# A nanobody against an archaeal MoaD/ThiS family protein

The target was a MoaD/ThiS family protein from a Thermoprotei archaeon.

Target sequence: MKVNVYFYGVLKKFAGYSHIEVEVEENTSIKKLVRAVIKKINKADFAERFYDRNRDFVKPDIVVLINDKDINLLEGEKTIIKEGNKIVFIPSIHGG

Starting nanobody (numbered sequentially, not by an antibody scheme): QVQLQESGGGLVQAGGSLRLSCAASGRTGILISMGWFRQAPGKEREFVAAIRWSVGLTNYADSVKGRFTISRDNAKNTVYLQMNSLKPEDTAVYYCAALYFYSDGTVSLYWGQGTQVTVSS

Predicted complex (target, then binder):
Amino acid sequence: MKVNVYFYGVLKKFAGYSHIEVEVEENTSIKKLVRAVIKKINKADFAERFYDRNRDFVKPDIVVLINDKDINLLEGEKTIIKEGNKIVFIPSIHGG
Amino acid sequence: QVQLQESGGGLVQAGGSLRLSCAASGRTGILISMGWFRQAPGKEREFVAAIRWSVGLTNYADSVKGRFTISRDNAKNTVYLQMNSLKPEDTAVYYCAALYFYSDGTVSLYWGQGTQVTVSS
Repeated sequence: MKVNVYFYGVLKKFAGYSHIEVEVEENTSIKKLVRAVIKKINKADFAERFYDRNRDFVKPDIVVLINDKDINLLEGEKTIIKEGNKIVFIPSIHGG
Repeated sequence: QVQLQESGGGLVQAGGSLRLSCAASGRTGILISMGWFRQAPGKEREFVAAIRWSVGLTNYADSVKGRFTISRDNAKNTVYLQMNSLKPEDTAVYYCAALYFYSDGTVSLYWGQGTQVTVSS
């Protein structure tokens, strides 16, 4: 299945794209999608800004929306994505 | 458009406390986070504190940790900054900031007009 992934703020700069289309298996969690995004972008500086190895997920300041809804209002990292879902990554206000 | 209204600034002696408030109004979108920045004369605007809106996770500049507390009232779209143990170096104009995401794909950062905090020795 295909999902659309959008990057905002500094993530757009590091990714080199405003958005990408990612192909993943059915019943893929947002956590697994994050890993697929890292592989598809394939840039060390993007991964360094985007991914937290200790959490095996995005950096704590990065907000994740699925169809305009914060995953914390869904099932969090375990939220299952569907074909055609709009996935948004936004760095929140932070000190650096 | 979104408007941010700060209040609670003023003059206080070192060691004192102030509580800032900032209410967001106007065009609504998904409120991502709110926070506080400050700017002293002749210096660049610097980060103070921020709160992620949906989960209430907080982040502070090292210079204010343990003295300042950021909090929110979800129902009023209002962020607060409780400033304790104030020092003369905390003297600055304090600006509220809010980050919104809209269904058309727009991400916008809004700023208040600022409120003066003056800490006398």

All structures and outcomes here were computed predictions, not laboratory measurements.

## CDR1 and CDR3 at the target's strands

Introduced into the starting binder, F101->L in CDR3 was a setback for predicted binding. The phenylalanine had lain against Y8, L65, V88 and I90 on the target's strands, whereas leucine reached only Y8. The smaller side chain probably left this hydrophobic patch less well covered.

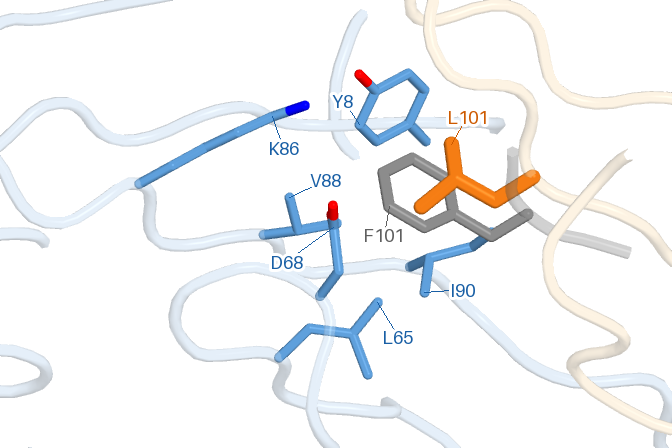
F101->L near target Y8, L65, V88 and I90, with the old side chain in gray, the new one in orange and target residues in blue. Only one of the repeated predictions is pictured each time, with dashes for its possible hydrogen bonds; some don't hold up in repeat predictions, and the text doesn't count them.

For the S33->T mutant in CDR1, predicted affinity declined. Serine had hydrogen-bonded to the backbone of target I93. Threonine still touched I93 but bonded to target S92 instead, and binder I32 lost contact with target I90. Giving up the backbone bond may have cost more than the new bond returned.

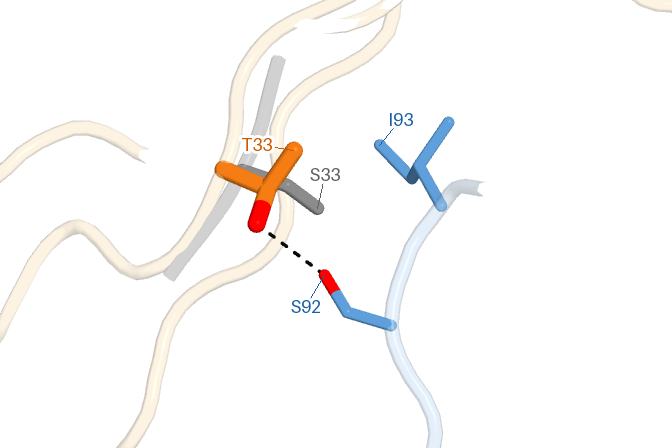
S33->T beside target S92 and I93.

Under I32->D, also in CDR1, modelled binding was far worse. Isoleucine had rested on target V63 and I90, and the mutant could not be placed on the target with confidence. A carboxylate would be costly to bury against those nonpolar side chains, a plausible cause.

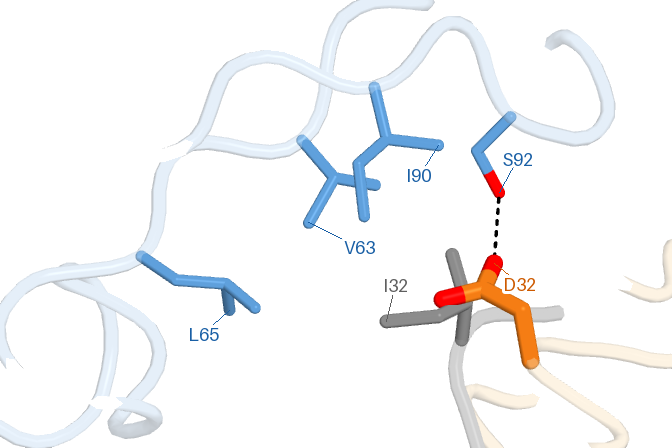
I32->D with target V63, L65, I90 and S92.

The computed result for F101->M was much weaker binding. Methionine kept target Y8, L65 and I90 but lost V88. In CDR2, binder S54 lost its hydrogen bond to target D70, while binder V55 came to touch that residue. Methionine retained more of the patch than leucine had yet fared worse, so coverage alone did not explain the result.

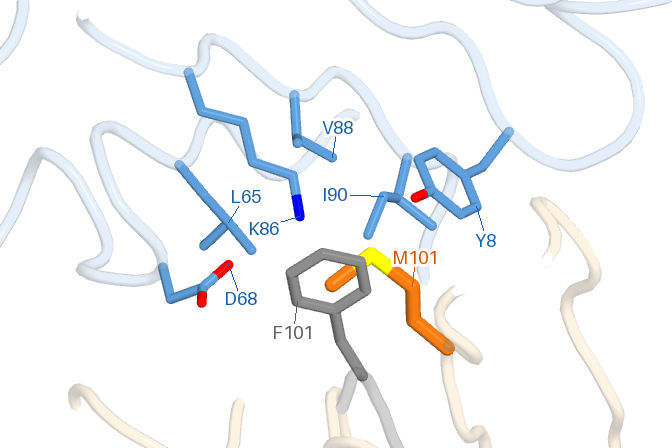
F101->M among target Y8, L65, V88 and I90.

F101->P left predicted affinity greatly diminished relative to the parent sequence. Proline touched only target Y8, and the pose shifted. The backbone of binder D104 and G105 found hydrogen bonds to target K12 and G9, but the binder lost contacts from I32 to target V63 and from V107 to target I90, along with the S54 bond to target D70. Proline's constrained backbone may have reshaped CDR3.

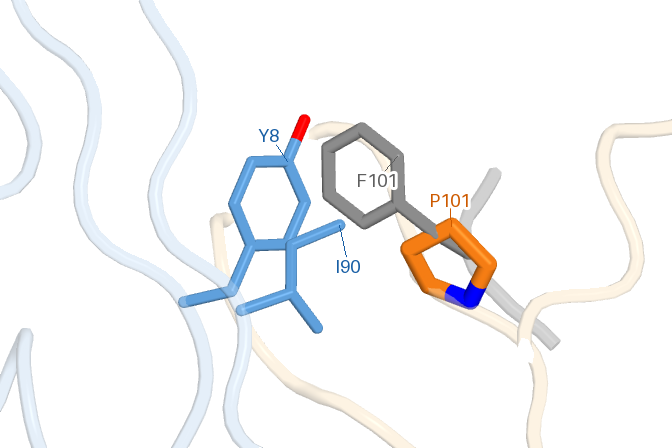
F101->P near target Y8 and I90, with the old binder laid onto the new pose.

## Around target I93

The mutant combining N59->H in CDR2 with L99->T, S103->L and L109->N in CDR3 was predicted to engage the target far less strongly than the parent sequence did. No reliable pose emerged. Binder L99 and L109 had both leaned on I93 in the target's C-terminal tail, whereas N59 had only grazed the tail and S103 had no stable contact. Replacing both leucines with polar residues may have undone the packing around I93, though no swap could be singled out.

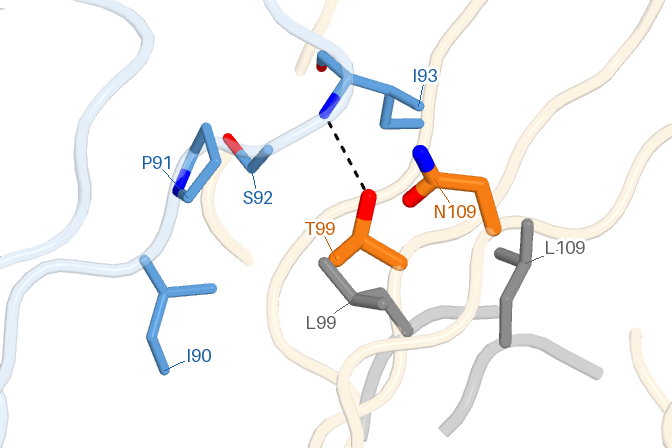
L99->T and L109->N near target P91, S92 and I93.

Introduced together, V55->F, A97->L, L99->K and L109->M were a setback for modelled binding. In CDR2, F55 touched target N72 as valine had. In CDR3, L97 made fuller contact with target I93, but M109 lost hold of it. K99 stayed on I93 and traded contact with target S92 for a hydrogen bond to the backbone of target P91. Placing a charge beside a hydrophobic side chain may have offset the gains, but the swaps could not be separated.

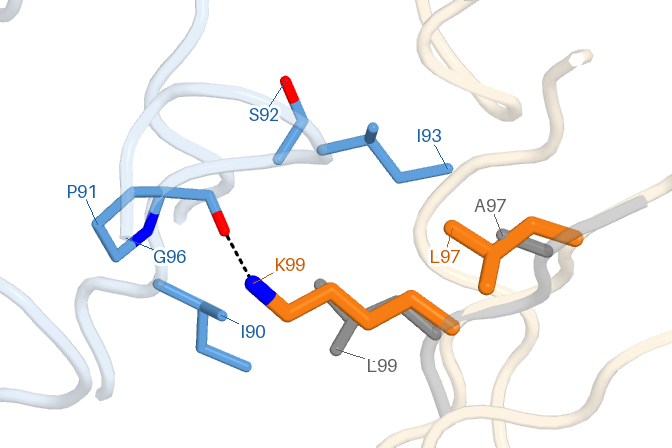
L99->K and A97->L near target P91, S92 and I93.

## CDR1 and the neighboring loops

For the I32->M mutant, predicted affinity fell steeply. Isoleucine's packing on target V63 and I90 gave way to an uncertain pose. Since methionine is also nonpolar, this suggested that the site depended on a compact, branched shape as well as on hydrophobicity.

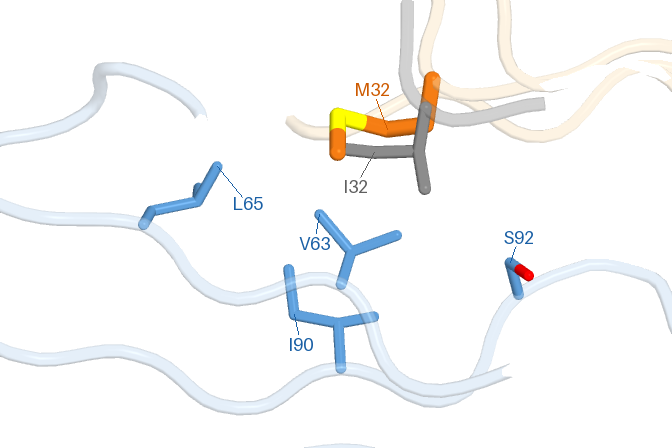
I32->M with target V63, L65 and I90.

Under the combined swaps I30->L, I32->V, S54->Q and F101->L, predicted binding was better, and this mutant became the parent sequence. In CDR1, L30 stayed against target D68, and V32 kept target V63 and I90. In CDR2, serine had reached only target D70, while the longer glutamine hydrogen-bonded to the backbone of target D68 and D70 and also touched L73. Binder S33 added a bond to target S92, and binder V55 added contact with target D70.

L101 again touched only target Y8. Because that swap had been unfavorable alone, the others probably compensated for it. Glutamine's reach into the target loop was a plausible source of the gain, but it was not tested separately.

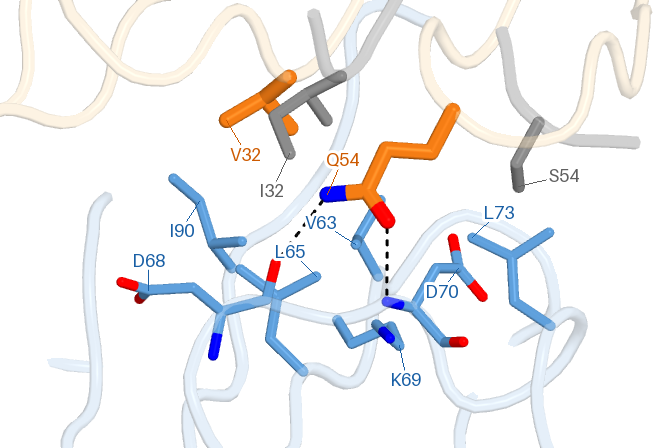
S54->Q and I32->V with target V63, D68, D70, L73 and I90.

The computed result for S33->E was tighter binding, and the swap was carried forward. Glutamate preserved serine's hydrogen bonds to target S92 and the I93 backbone, and it also packed against both residues. The backbone of binder G105 regained a bond to target Y8, while binder F47 and L109 lost contact with target G95 and I93, respectively. The longer side chain seemed to fill space along the tail without sacrificing polar contacts.

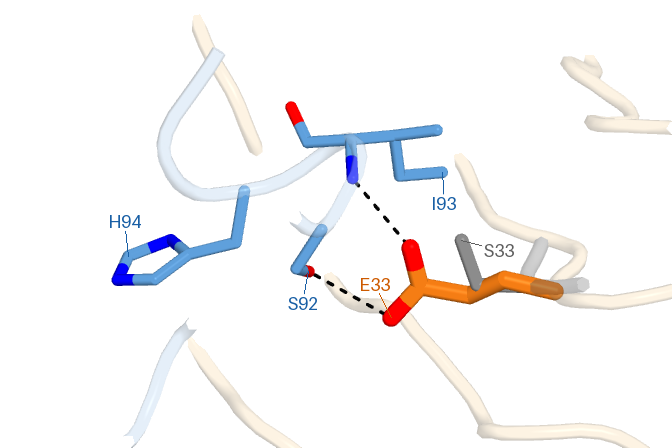
S33->E beside target S92, I93 and H94.

G35->S, R52->F, L99->N and L101->R together left predicted affinity far below that of the parent sequence. In CDR2, R52 had hydrogen-bonded to the backbone of target P60, which phenylalanine could not do, although it touched target D61, V63 and S92. R101 left target Y8 for V88 and formed a salt bridge with target D68, but it also approached the like-charged target K86. S35 only brushed target I93, as glycine had, and N99 remained against it. The lost bond and the charge repulsion were both possible causes.

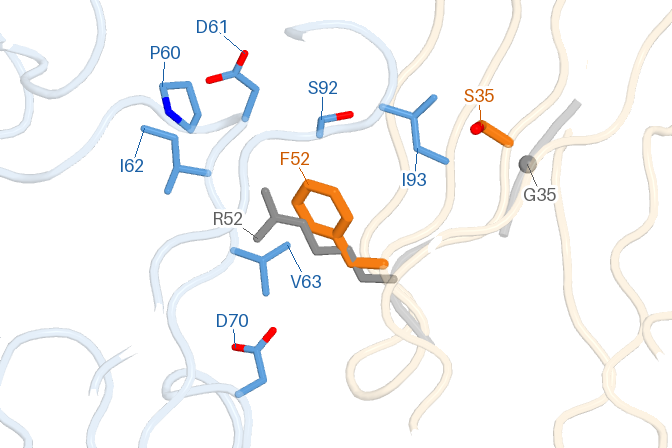
R52->F and G35->S near target P60, D61, V63, S92 and I93.

The E33->D mutant was modelled as engaging the target less strongly than the parent sequence did. Aspartate kept the charge and the hydrogen bonds to target S92 and I93, but it no longer packed on S92. Binder N59 gained contact with target H94. Glutamate's advantage therefore seemed to involve its length rather than charge alone.

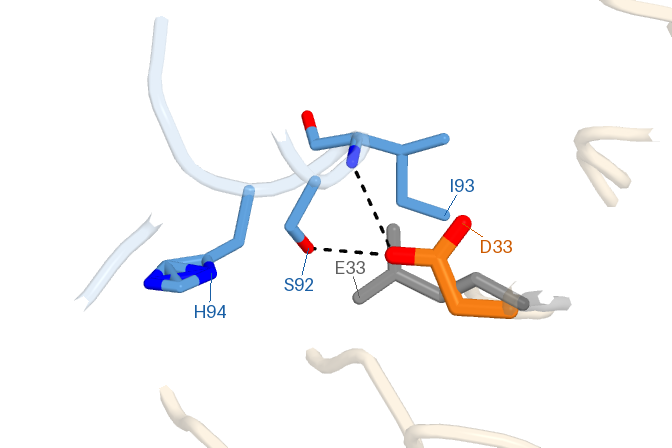
E33->D beside target S92, I93 and H94.

Introduced as a set, L30->V, V32->N, L101->T and T106->A were a major setback for predicted binding. V30 still touched target D68, but N32 left target V63 and I90 for L65. T101 gave up target Y8, touching L65 and hydrogen-bonding to D68, and A106 lost threonine's faint contact with Y8. A new backbone bond joined binder Y102 to target K86. Polar residues at both 32 and 101 probably suited the hydrophobic strands poorly, though their separate effects were unresolved.

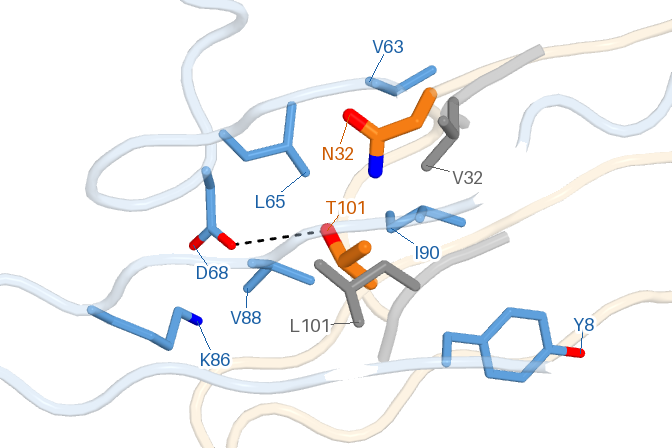
L101->T and V32->N with target Y8, V63, L65, D68 and I90.

## The rim of the interface

For the G105->L mutant in CDR3, predicted affinity improved, making it the new parent sequence. Glycine had offered only a backbone hydrogen bond to target Y8. Leucine kept that bond and added packing against target Y6 and K86, whose ring and long aliphatic stem can both accept a nonpolar partner. This apparently outweighed binder L101 losing contact with Y8.

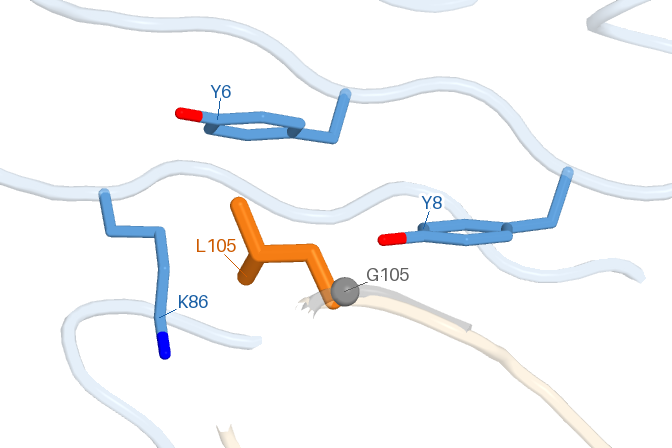
G105->L beside target Y6, Y8 and K86.

Under N59->H alone, modelled binding was essentially unaffected, and the parent sequence kept asparagine. Either residue at this CDR2 position lay against target H94, so the ring appeared to add little.

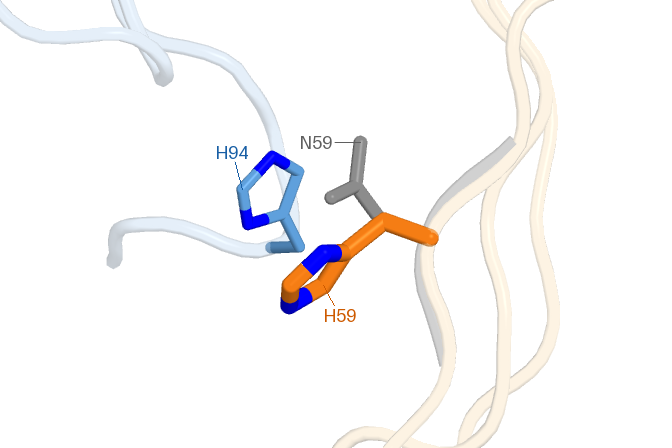
N59->H beside target H94.

The computed result for L30->F was weaker binding, and the swap was dropped. Phenylalanine kept leucine's contact with target D68 and also reached target L65. The contacts did not explain the decline, although the bulkier ring may have fitted awkwardly.

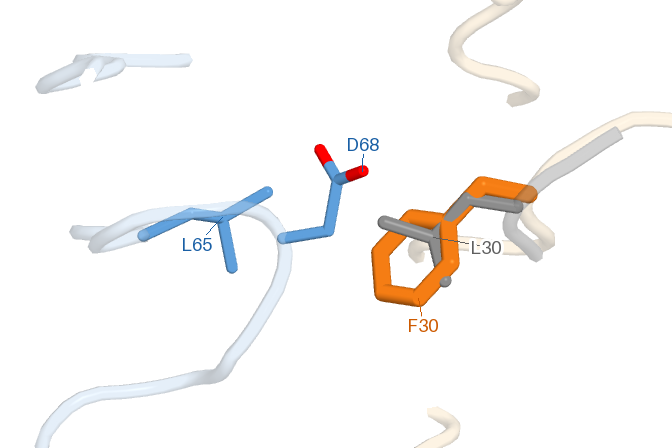
L30->F near target L65 and D68.

## The whole interface

The best design carried I30->L, I32->V, S33->E, S54->Q, F101->L and G105->L. It was predicted to bind far better than the starting nanobody, with a confidently modelled interface.

Final sequence: QVQLQESGGGLVQAGGSLRLSCAASGRTGLLVEMGWFRQAPGKEREFVAAIRWQVGLTNYADSVKGRFTISRDNAKNTVYLQMNSLKPEDTAVYYCAALYLYSDLTVSLYWGQGTQVTVSS

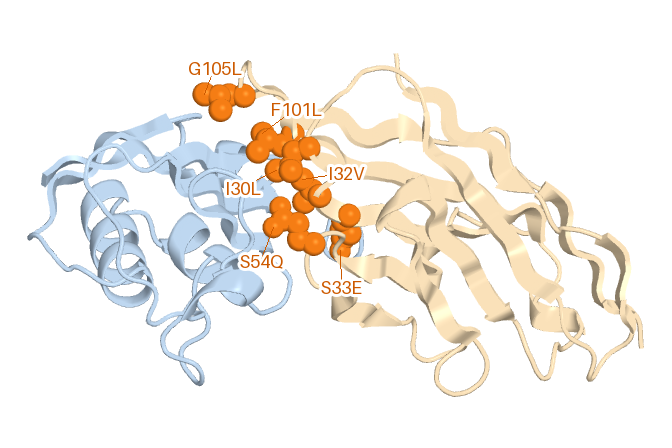
The final complex, with the target in pale blue, the binder in pale orange and side chains that differ from the start as orange spheres.

The predictions favored nonpolar coverage of the target's strands: compact, branched valine or isoleucine at binder position 32 against target V63 and I90, V107 against target Y8 and I90, and leucine at 105 against target Y6 and K86. At binder position 101, phenylalanine beat every single swap tried, although leucine served in the best design, where it touched target V88.

Along the target's tail, they favored glutamate at binder position 33, long enough to pack while bonding to target S92 and I93, with binder F37, A50 and L99 around I93. The best design also bonded to the target's loop backbone, through R52 to target P60 and through Q54 to target D68 and D70, though neither binder position was tested alone.

The predictions disfavored aspartate or methionine at binder position 32, methionine or proline at 101, threonine or aspartate at 33, and phenylalanine at 30. Combinations that put polar or charged residues at 99 or 101 also fared poorly, even when they formed new hydrogen bonds or a salt bridge.